# Reading an antibody interface on a cytosolic protein from Planococcaceae

Target, a cytosolic protein from Planococcaceae: MKLINWSYAKRYNIKATFDEFPHVVVLFRQIGGYYFIYSMKGLTPEHVPGRREYVQMEYLLNKELGQLDAYLRRKSR

Starting antibody Fv, heavy chain then light chain: VH: EVQLQQFGAELVKPGASVKISCKASGYNLTNLEIDWVKQSHGKSLEWIGDIDLKKGNTVYNQKFKGKATLTVDKSSSTAYMELRSLTSEDTAIYYCARFQDGALSHWGQGTSVTVSS VL: DIVMTQSPSSLSVSAGEKVTMSCKSSQSLYVEYIDYNFLAWYQQKPGQPPKLLISGASTRESGVPDRFTGSGSGTDFTLTISSVQAEDLAVYYCQNDDPDGLTFGAGTKLELK

Predicted complex (target, then binder):
């Protein structure tokens, strides 16, 4: 999976697109110094990201924005 | 730690404009976002909008579009809010606050704006 | 579009008593994926700016006394003061954080008898 593009959305949010989901705009919000997936637009019932793809998307964006340390230190459930 | 400095009072006439300031100081001012909040006497807090101190990007509460204009002077780390076409409904205390992690972590002391008839 | 409803509008209690106050949102503030509620509590003493007490519904800010406890999730939240002190005389506000902006409740005024 590759990060194609990203830009700032309203406030501190980030919009991003990924090569494996080219029609999906992923909205990220920041908490505790890292970005998490808040919502997605353009999903189809046939092609919905699973947990593995969520983690890959978050890893790539946080790495791109220099927040990987905060992301890796986050507590998972 | 970030500190936000505001002046305490502005007395203005109806129909005029006022520009109030919020000077940020302390360390780690990179990516600082400043929110503006209105508090009328005896009323709750109303969010006006926010501004990114680094880039000057703004978001406004729809209620305050056309009333408030948020700007920054990056060289002095100062955010400004201009209120135009003042009426008695604009008489309030106006706070600036630092946004962090879904909350307003640090607040200025507020600027009291009184619109005299 | 999120409406924040606080109750009661005022409370009158004696020092040392336990106080609870409610904040309800018109929409869920809970993001299950990160186990986080976008809800904050503020204290505003007379003549002062608001002060952040609680973030994330339950996380006490640095320097806030242990007697202040935030609880709840989703749409229903509570601020509890286990043993009210004289310095706790204030108005307490809850606040949501939505991607499009912030909304505050109308406040709960705490008075001492």
């Amino acid at each position: 999976m590759k990060l194609i593009n990203w830009s700032y959305a309203k406030r501190y949010n980030i919009k991003a697109t990924f090569d494996e989901f080219p029609h999906v705009v992923v909205l990220f919000r920041q908490i505790g110094g890292y970005y998490f997936i808040y919502s997605m637009k353009g999903l189809t019932p046939e092609h919905v990201p699973g947990r593995r793809e969520y983690v890959q998307m978050e890893y790539l964006l946080n790495k791109e924005l220099g927040q990987l340390d905060a992301y890796l230190r986050r507590k998972s459930r | 730690e970030v500190q936000l400095q505001q002046f305490g009072a502005e007395l203005v006439k109806p129909g005029a404009s006022v520009k109030i300031s919020c000077k940020a100081s302390g360390y780690n001012l990179t990516n600082l976002e400043i929110d503006w909040v209105k508090q009328s006497h005896g009323k709750s807090l109303e969010w006006i909008g926010d501004i990114d101190l680094k880039k000057g990007n703004t978001v406004y509460n729809q209620k305050f579009k056309g009333k408030a204009t948020l700007t920054v002077d990056k060289s002095s780390s100062t955010a400004y809010m201009e209120l135009r076409s003042l009426t008695s409904e604009d008489t309030a205390i106006y706070y600036c606050a630092r946004f962090q992690d879904g909350a307003l972590s640090h607040w200025g002391q507020g600027t009291s704006v009184t619109v005299s008839s | 579009d999120i409406v924040m409803t606080q109750s009661p509008s005022s409370l009158s209690v004696s020092a040392g008593e336990k106080v609870t106050m409610s904040c309800k949102s018109s929409q869920s503030l809970y993001v299950e994926y990160i186990d986080y509620n976008f809800l904050a509590w503020y204290q505003q003493k007379p003549g002062q700016p608001p002060k952040l007490l609680i973030s994330g519904a339950s996380t006490r800010e640095s320097g806030v006394p242990d007697r202040f406890t935030g609880s709840g999730s989703g749409t229903d939240f509570t601020l509890t003061i286990s043993s009210v002190q004289a310095e706790d005389l204030a108005v307490y506000y809850c606040q949501n954080d939505d991607p499009d902006g912030l909304t505050f409740g109308a406040g709960t005024k705490l008075e001492l008898k």

Residues are numbered sequentially along each chain shown, not by an antibody scheme. Every structure and outcome here is computed by a model; none has been tested by experiment.

The site is a patch of target strands carrying Tyr8, Lys10, Arg29, Ile31, Phe36 and Tyr38, with Arg11 and Tyr12 in a neighboring loop and Tyr54 on a helix. It mixes positive charge with aromatic and greasy surface. In the starting design the heavy chain covers Tyr8 to Tyr12, with heavy Asp50 in a salt bridge to Arg11. The light chain covers Phe36 and Tyr38, and its Asp97 and Asp100 pair with Arg11, Arg29 and Lys10. This design is the first reference. A mutant replaces it only when it ranks better, and each later mutant is built on the current reference.

## 1. Light chain positions 34 and 100

The swaps are light isoleucine 34 to lysine, in CDR-L1, and light aspartate 100 to threonine, in CDR-L3. Together they are strongly disfavored by the calculation, so the reference stays. In the reference, Ile34 rests against target Phe36 and Asp100 forms a salt bridge with target Lys10. The mutant's placement is too uncertain to compare contacts. A likely reason is charge: lysine brings it to a greasy spot, while threonine removes it opposite Lys10.

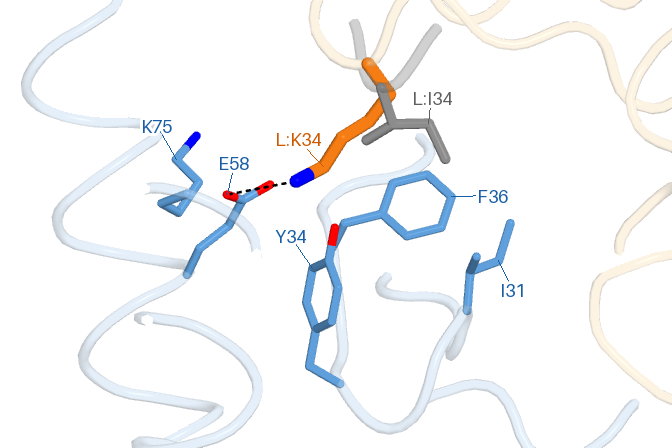
Light isoleucine 34 to lysine near target Phe36 and Ile31, with the old side chain gray, the new one orange and the target blue. The close-ups each come from a single predicted structure, whose polar contacts are dashed; the description keeps to bonds found in a majority of the models.

## 2. Heavy chain position 35 and light chain position 101

Here heavy aspartate 35 becomes phenylalanine in CDR-H1, and light glycine 101 becomes arginine in CDR-L3. The mutant ranks worse, and the reference is kept. Both original residues sit near target Arg11 with only slight contact, and the model gives no reliable pose for the replacements. One swap removes a negative charge near Arg11 and the other adds a positive one, which probably makes the surroundings less welcoming to that arginine.

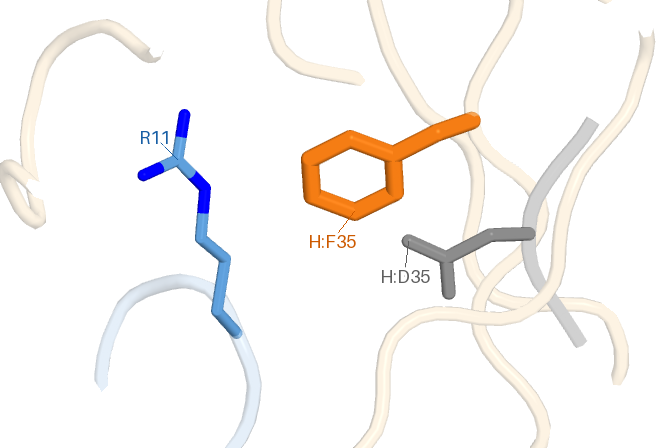
Heavy aspartate 35 to phenylalanine beside target Arg11.

## 3. Heavy chain positions 33, 54 and 59

Three heavy-chain swaps come together: glutamate 33 to glycine in CDR-H1, and lysine 54 to arginine and valine 59 to tyrosine in CDR-H2. Computed binding goes up by a large margin, and this mutant becomes the reference. Glu33 had lain against target Tyr12; Gly33 hardly meets it. Arg54 comes near Tyr8, where Lys54 had no lasting contact. Tyr59 covers Arg11 as well as Lys10, while Val59 reached only Lys10. Elsewhere, the backbone of heavy Ile34 gains a hydrogen bond to Tyr12. Tyrosine's broad aromatic face plausibly suits the two long basic side chains, but the swaps are not separated.

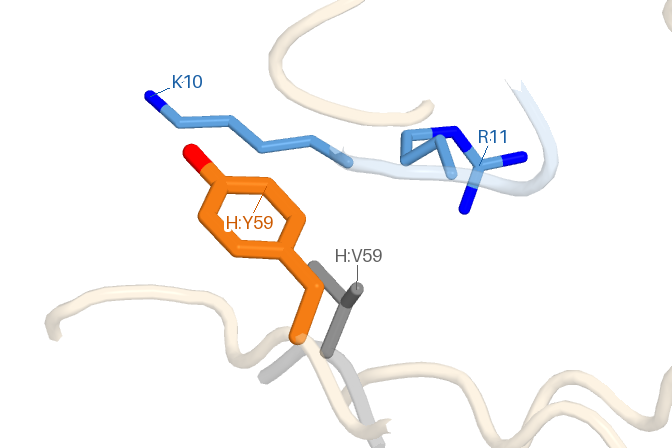
Heavy valine 59 to tyrosine over target Lys10 and Arg11.

## 4. Heavy chain position 57 and light chain position 33

The pair is heavy asparagine 57 to leucine, in CDR-H2, and light tyrosine 33 to serine, in CDR-L1. It comes out ahead in the prediction and is carried forward as the reference. Leu57 settles against target Tyr8 and Ala9, where Asn57 made only marginal contact with Tyr8. Ser33 gives up much: Tyr33 had covered Phe36, Tyr54 and Glu58 and hydrogen-bonded to Glu58. Greasy leucine on a largely non-polar spot may outweigh that loss, though neither swap was tried alone.

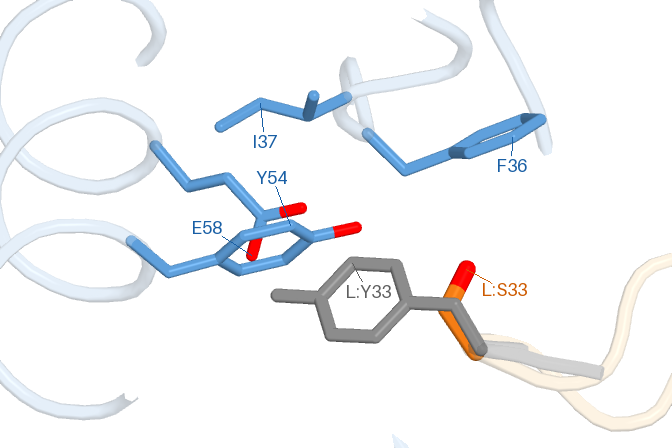
Light tyrosine 33 to serine near target Phe36, Tyr54 and Glu58.

## 5. Light chain positions 38 and 97

This mutant carries light phenylalanine 38 to leucine, in CDR-L1, and light aspartate 97 to glutamate, in CDR-L3. It ranks far worse, leaving the reference in place. Phe38 spans target Arg29, Ile31 and Phe36; Leu38 only grazes the first two. Glu97 keeps the salt bridges to Arg11 and Arg29 but loses the backbone hydrogen bond to Arg29, and light Leu102 no longer covers Arg11. Losing the aromatic ring at 38 may matter most, but the pair leaves this open.

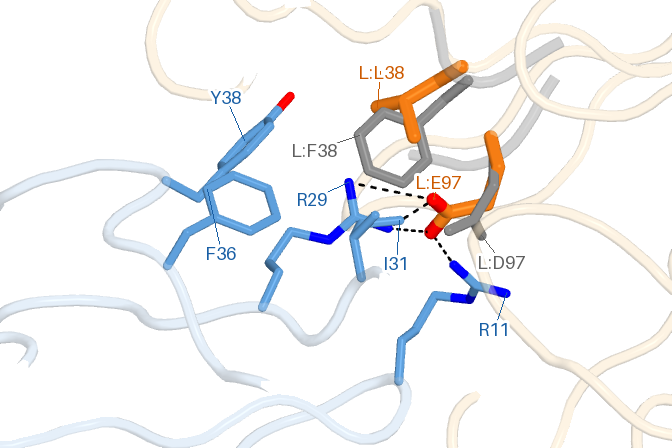
Light phenylalanine 38 to leucine and aspartate 97 to glutamate, near target Arg11, Arg29, Ile31 and Phe36.

## 6. Heavy chain position 50 and light chain position 97

Heavy aspartate 50 changes to asparagine in CDR-H2, and light aspartate 97 to threonine in CDR-L3. The mutant is predicted to bind much more weakly; the reference does not change. In the reference, both aspartates form salt bridges with target Arg11, and Asp97 also pairs with Arg29. No dependable pose is available for the mutant. Removing two negative charges from so basic a patch is a reasonable explanation.

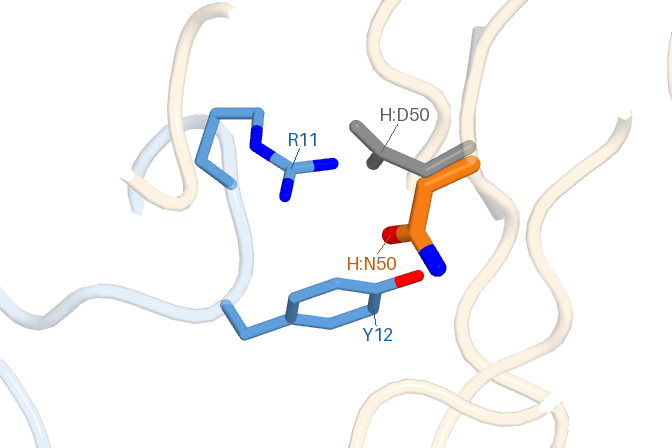
Heavy aspartate 50 to asparagine, laid onto the earlier design's pose, near target Arg11 and Tyr12.

## 7. Heavy chain positions 54 and 59, light chain position 31

Heavy arginine 54 to lysine and heavy tyrosine 59 to valine, both in CDR-H2, join light valine 31 to serine in CDR-L1. The calculation strongly disfavors the trio, and the reference holds. Arg54 had covered target Tyr8 and hydrogen-bonded to Tyr35 and the backbone of Tyr12; Lys54 keeps no stable contact. Val59 still touches Lys10 and Arg11. Ser31 largely loses the cover Val31 gave Phe36 and Tyr38, perhaps because it is smaller and more polar.

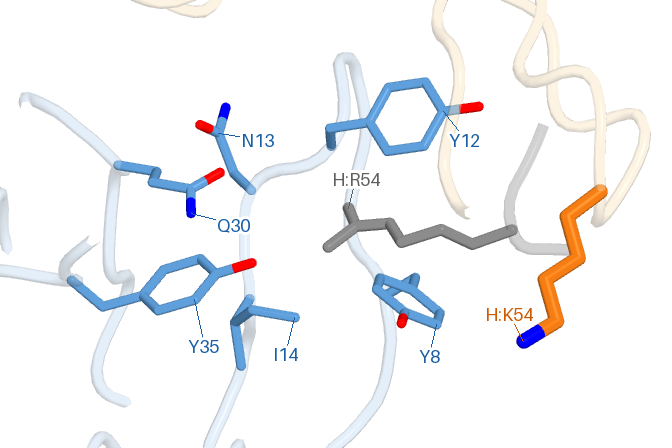
Heavy arginine 54 to lysine near target Tyr8, Tyr12 and Tyr35.

## 8. Heavy chain position 55 and light chain position 102

The swaps are heavy lysine 55 to asparagine, in CDR-H2, and light leucine 102 to threonine, in CDR-L3. This mutant ranks better and becomes the reference. Asn55 still rests on target Tyr8, as Lys55 did, and Thr102 still covers Arg11, as Leu102 did. Heavy Tyr59 even loses its contact with Arg11. The contacts therefore do not explain the gain.

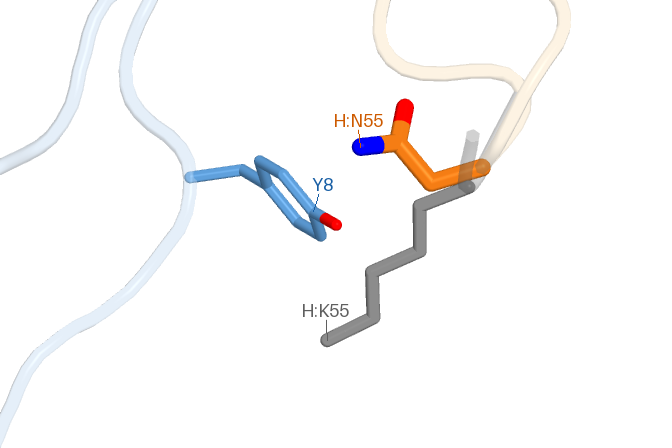
Heavy lysine 55 to asparagine against target Tyr8.

## 9. Light chain positions 33 and 102

Now light serine 33 becomes aspartate in CDR-L1, and light threonine 102 becomes isoleucine in CDR-L3. Computed binding goes down, so the reference remains. Asp33 gains a hydrogen bond to target Tyr54, whereas Ser33 had only loose contacts there. Ile102 touches Arg11 less than Thr102 did, and heavy Phe99 also lets go of Arg11, although heavy Tyr59 regains it. These mixed changes do not single out a cause.

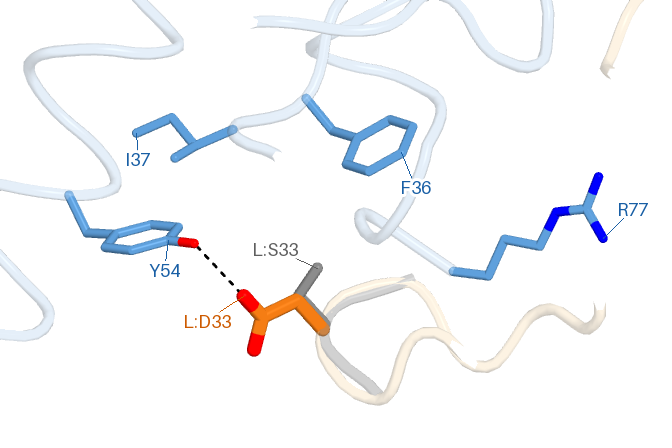
Light serine 33 to aspartate near target Phe36, Tyr54 and Arg77.

## 10. Heavy chain position 35, light chain positions 34 and 98

This mutant combines heavy aspartate 35 to tyrosine, in CDR-H1, with light isoleucine 34 to threonine, in CDR-L1, and light aspartate 98 to tyrosine, in CDR-L3. It falls far behind in the prediction and is not carried forward. Asp35 had a salt bridge to target Arg11 and a hydrogen bond to Tyr12; Tyr35 keeps only a hydrogen bond to Arg11. Thr34 loses Ile31 but keeps Phe36, and position 98 exchanges a hydrogen bond to Tyr38 for a backbone one to Arg11. Heavy Asp50 also loses its packing against Arg11 and Tyr12. The missing charge at 35 may contribute.

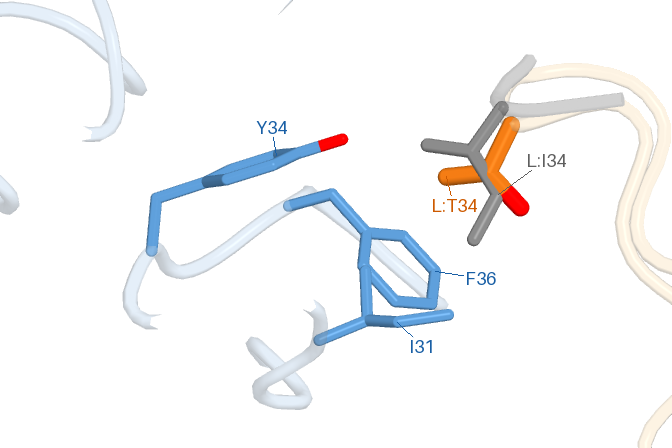
Light isoleucine 34 to threonine near target Ile31 and Phe36.

## 11. Light chain positions 97 and 102

Both swaps are in CDR-L3: light aspartate 97 to glutamate and light threonine 102 to arginine. The result ranks far worse, and the reference is unchanged. Glu97 retains the salt bridges to target Arg11 and Arg29. Arg102, however, sets a positive charge close to Arg11, where Thr102 had packed comfortably, and heavy Asp35 loses its salt bridge to that residue. Repulsion between like charges is the likeliest reason.

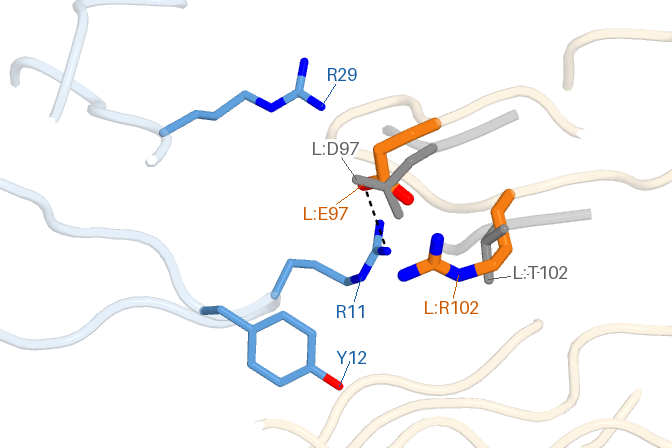
Light aspartate 97 to glutamate and threonine 102 to arginine, near target Arg11 and Arg29.

## 12. Light chain positions 32 and 98

Light glutamate 32 to glutamine, in CDR-L1, is paired with light aspartate 98 to glutamate, in CDR-L3. The prediction is essentially level with the reference, which stays. Gln32 loses the salt bridge Glu32 made with target Arg77, and Glu98 swaps a hydrogen bond to Tyr38 for faint contacts. Either these interactions count for little in the calculation or the two swaps offset each other.

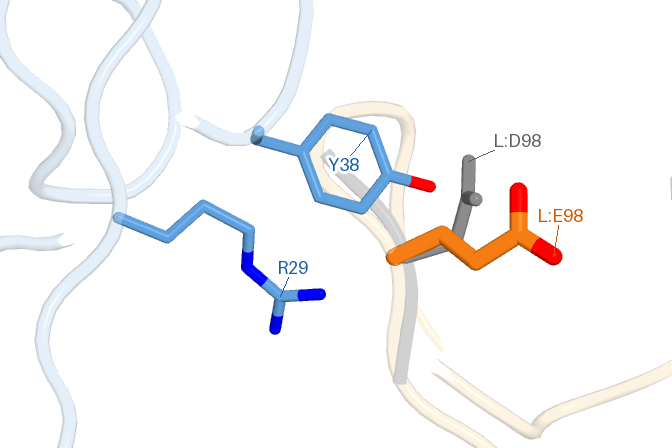
Light aspartate 98 to glutamate near target Arg29 and Tyr38.

## 13. Heavy chain positions 33, 50 and 51

Heavy glycine 33 to valine, in CDR-H1, comes with heavy aspartate 50 to tyrosine and heavy isoleucine 51 to valine, in CDR-H2. The calculation disfavors this mutant heavily, and the reference is retained. Tyr50 covers target Lys10 and Arg11 and hydrogen-bonds to Arg11's backbone, but the salt bridge from Asp50 is gone. The backbone bond from heavy Ile34 to Tyr12 disappears too. Contact without a negative charge seems a poor substitute beside Arg11.

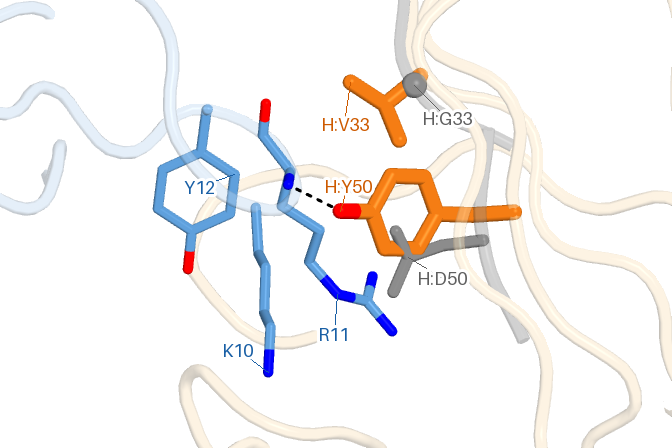
Heavy aspartate 50 to tyrosine and glycine 33 to valine, near target Lys10, Arg11 and Tyr12.

## 14. Light chain positions 97 and 99

In CDR-L3, light aspartate 97 changes to glutamate and light proline 99 to glutamine. The mutant is predicted to bind more weakly, so the reference stands. Glu97 holds target Arg11 but drops Arg29. Pro99 had covered Leu27, Arg29 and Tyr38; Gln99 keeps only Tyr38. Glutamine's polarity may suit Leu27 less well, although the effects of the two swaps cannot be divided.

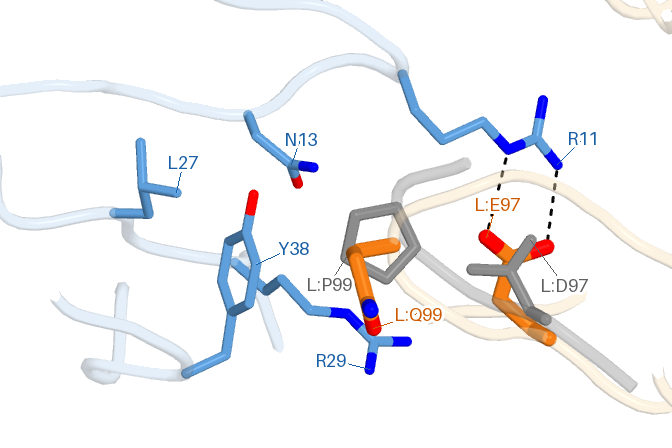
Light proline 99 to glutamine and aspartate 97 to glutamate, near target Arg11, Leu27, Arg29 and Tyr38.

## 15. Heavy chain position 50 and light chain position 38

Heavy aspartate 50 becomes glycine in CDR-H2, and light phenylalanine 38 becomes leucine in CDR-L1. Predicted binding drops sharply; the reference is kept. Gly50 has no side chain to replace the salt bridge with target Arg11 and only brushes Tyr12. Leu38 again makes thin contact where Phe38 had covered Arg29, Ile31 and Phe36. Lost charge and lost aromatic surface could each contribute.

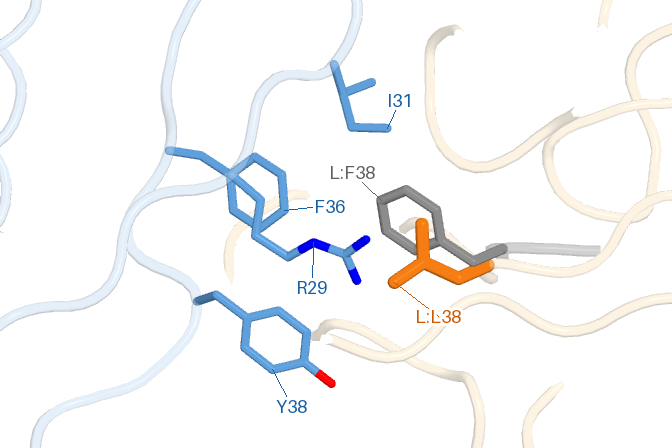
Light phenylalanine 38 to leucine near target Arg29, Ile31 and Phe36.

## 16. Light chain positions 31, 32 and 102

Three light-chain swaps are made: valine 31 to serine and glutamate 32 to aspartate in CDR-L1, and threonine 102 to glutamine in CDR-L3. The mutant comes out behind, and the reference does not move. Ser31 loses most of Val31's cover over target Phe36 and Tyr38. Asp32 does not keep the salt bridge to Arg77, perhaps because it is shorter than glutamate. Gln102 still covers Arg11, and some hydrogen bonds are gained elsewhere, so no single cause stands out.

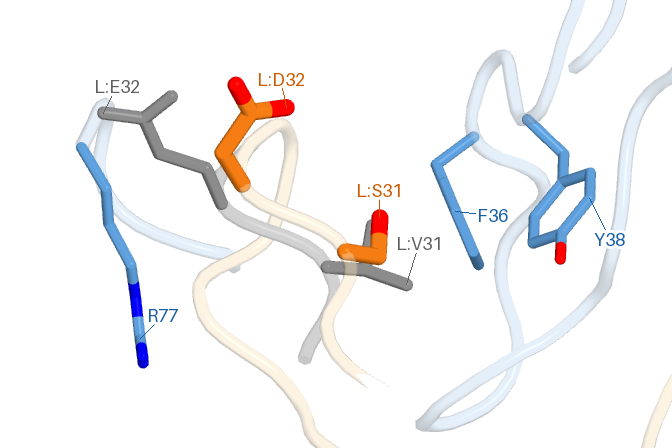
Light valine 31 to serine and glutamate 32 to aspartate, near target Phe36, Tyr38 and Arg77.

## 17. Heavy chain position 50 and light chain position 38

The swaps are heavy aspartate 50 to threonine, in CDR-H2, and light phenylalanine 38 to methionine, in CDR-L1. They rank far worse together, and the reference is not replaced. Thr50 still packs on target Arg11 and Tyr12 and hydrogen-bonds to Arg11, but it carries no charge for a salt bridge. Met38 keeps Ile31 and loses Arg29 and Phe36. Flexible, non-aromatic methionine seems not to replace the ring.

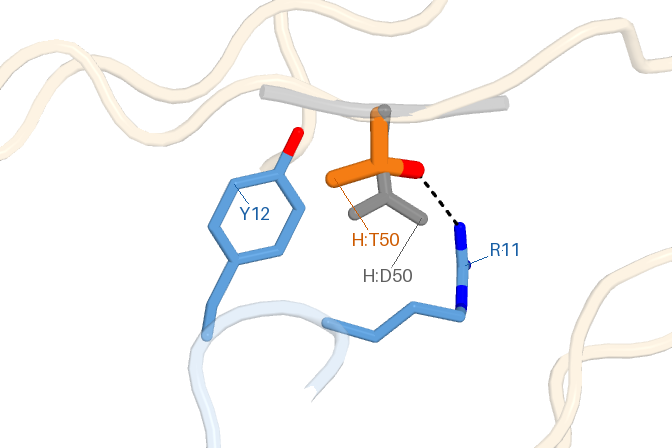
Heavy aspartate 50 to threonine near target Arg11 and Tyr12.

## The best design

The best design overall is mutant 8, predicted to bind far more tightly than the start. It carries heavy Gly33, Arg54, Asn55, Leu57 and Tyr59, and light Ser33 and Thr102.

Final antibody Fv, heavy chain then light chain: VH: EVQLQQFGAELVKPGASVKISCKASGYNLTNLGIDWVKQSHGKSLEWIGDIDLRNGLTYYNQKFKGKATLTVDKSSSTAYMELRSLTSEDTAIYYCARFQDGALSHWGQGTSVTVSS VL: DIVMTQSPSSLSVSAGEKVTMSCKSSQSLYVESIDYNFLAWYQQKPGQPPKLLISGASTRESGVPDRFTGSGSGTDFTLTISSVQAEDLAVYYCQNDDPDGTTFGAGTKLELK

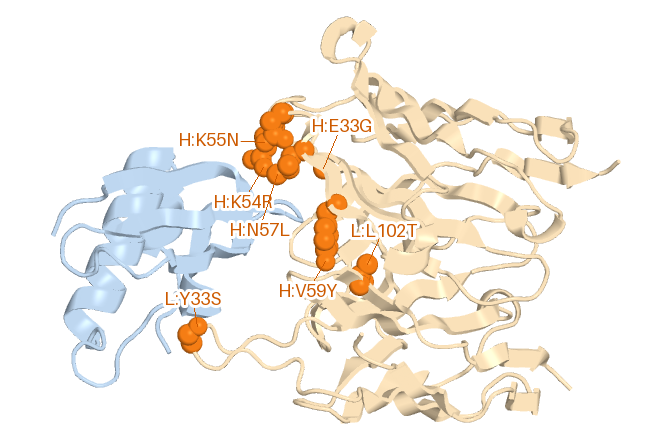
The whole final complex, with the target pale blue, the binder pale orange and the side chains that differ from the start shown as orange spheres.

## What this target wants from a binder

The predictions favor negative charge around target Arg11 and Arg29. Heavy Asp50 is the clearest case: asparagine, tyrosine, glycine and threonine all rank far worse, though always alongside other swaps. Heavy Asp35 and light Asp97 also look worth keeping. Glutamate at light 97 preserves at least some of the charge pairing, yet every mutant carrying it ranks worse, again never alone.

Against Ile31 and Phe36, the predictions favor an aromatic side chain at light 38 and a greasy one at light 34. Light Val31 and Pro99 appear useful beside Tyr38. On the heavy chain, Arg54, Leu57 and Tyr59 suit the stretch from Tyr8 to Arg11, and glycine is the better-supported choice at 33.

Light 102 is best kept as a small, uncharged threonine; arginine there is the swap to avoid most. Light Glu32 seems more negotiable, since losing its salt bridge to Arg77 once left the ranking unchanged. Most swaps were tested in combination, so single swaps at heavy 50, light 38 and light 97 would be the most informative next step.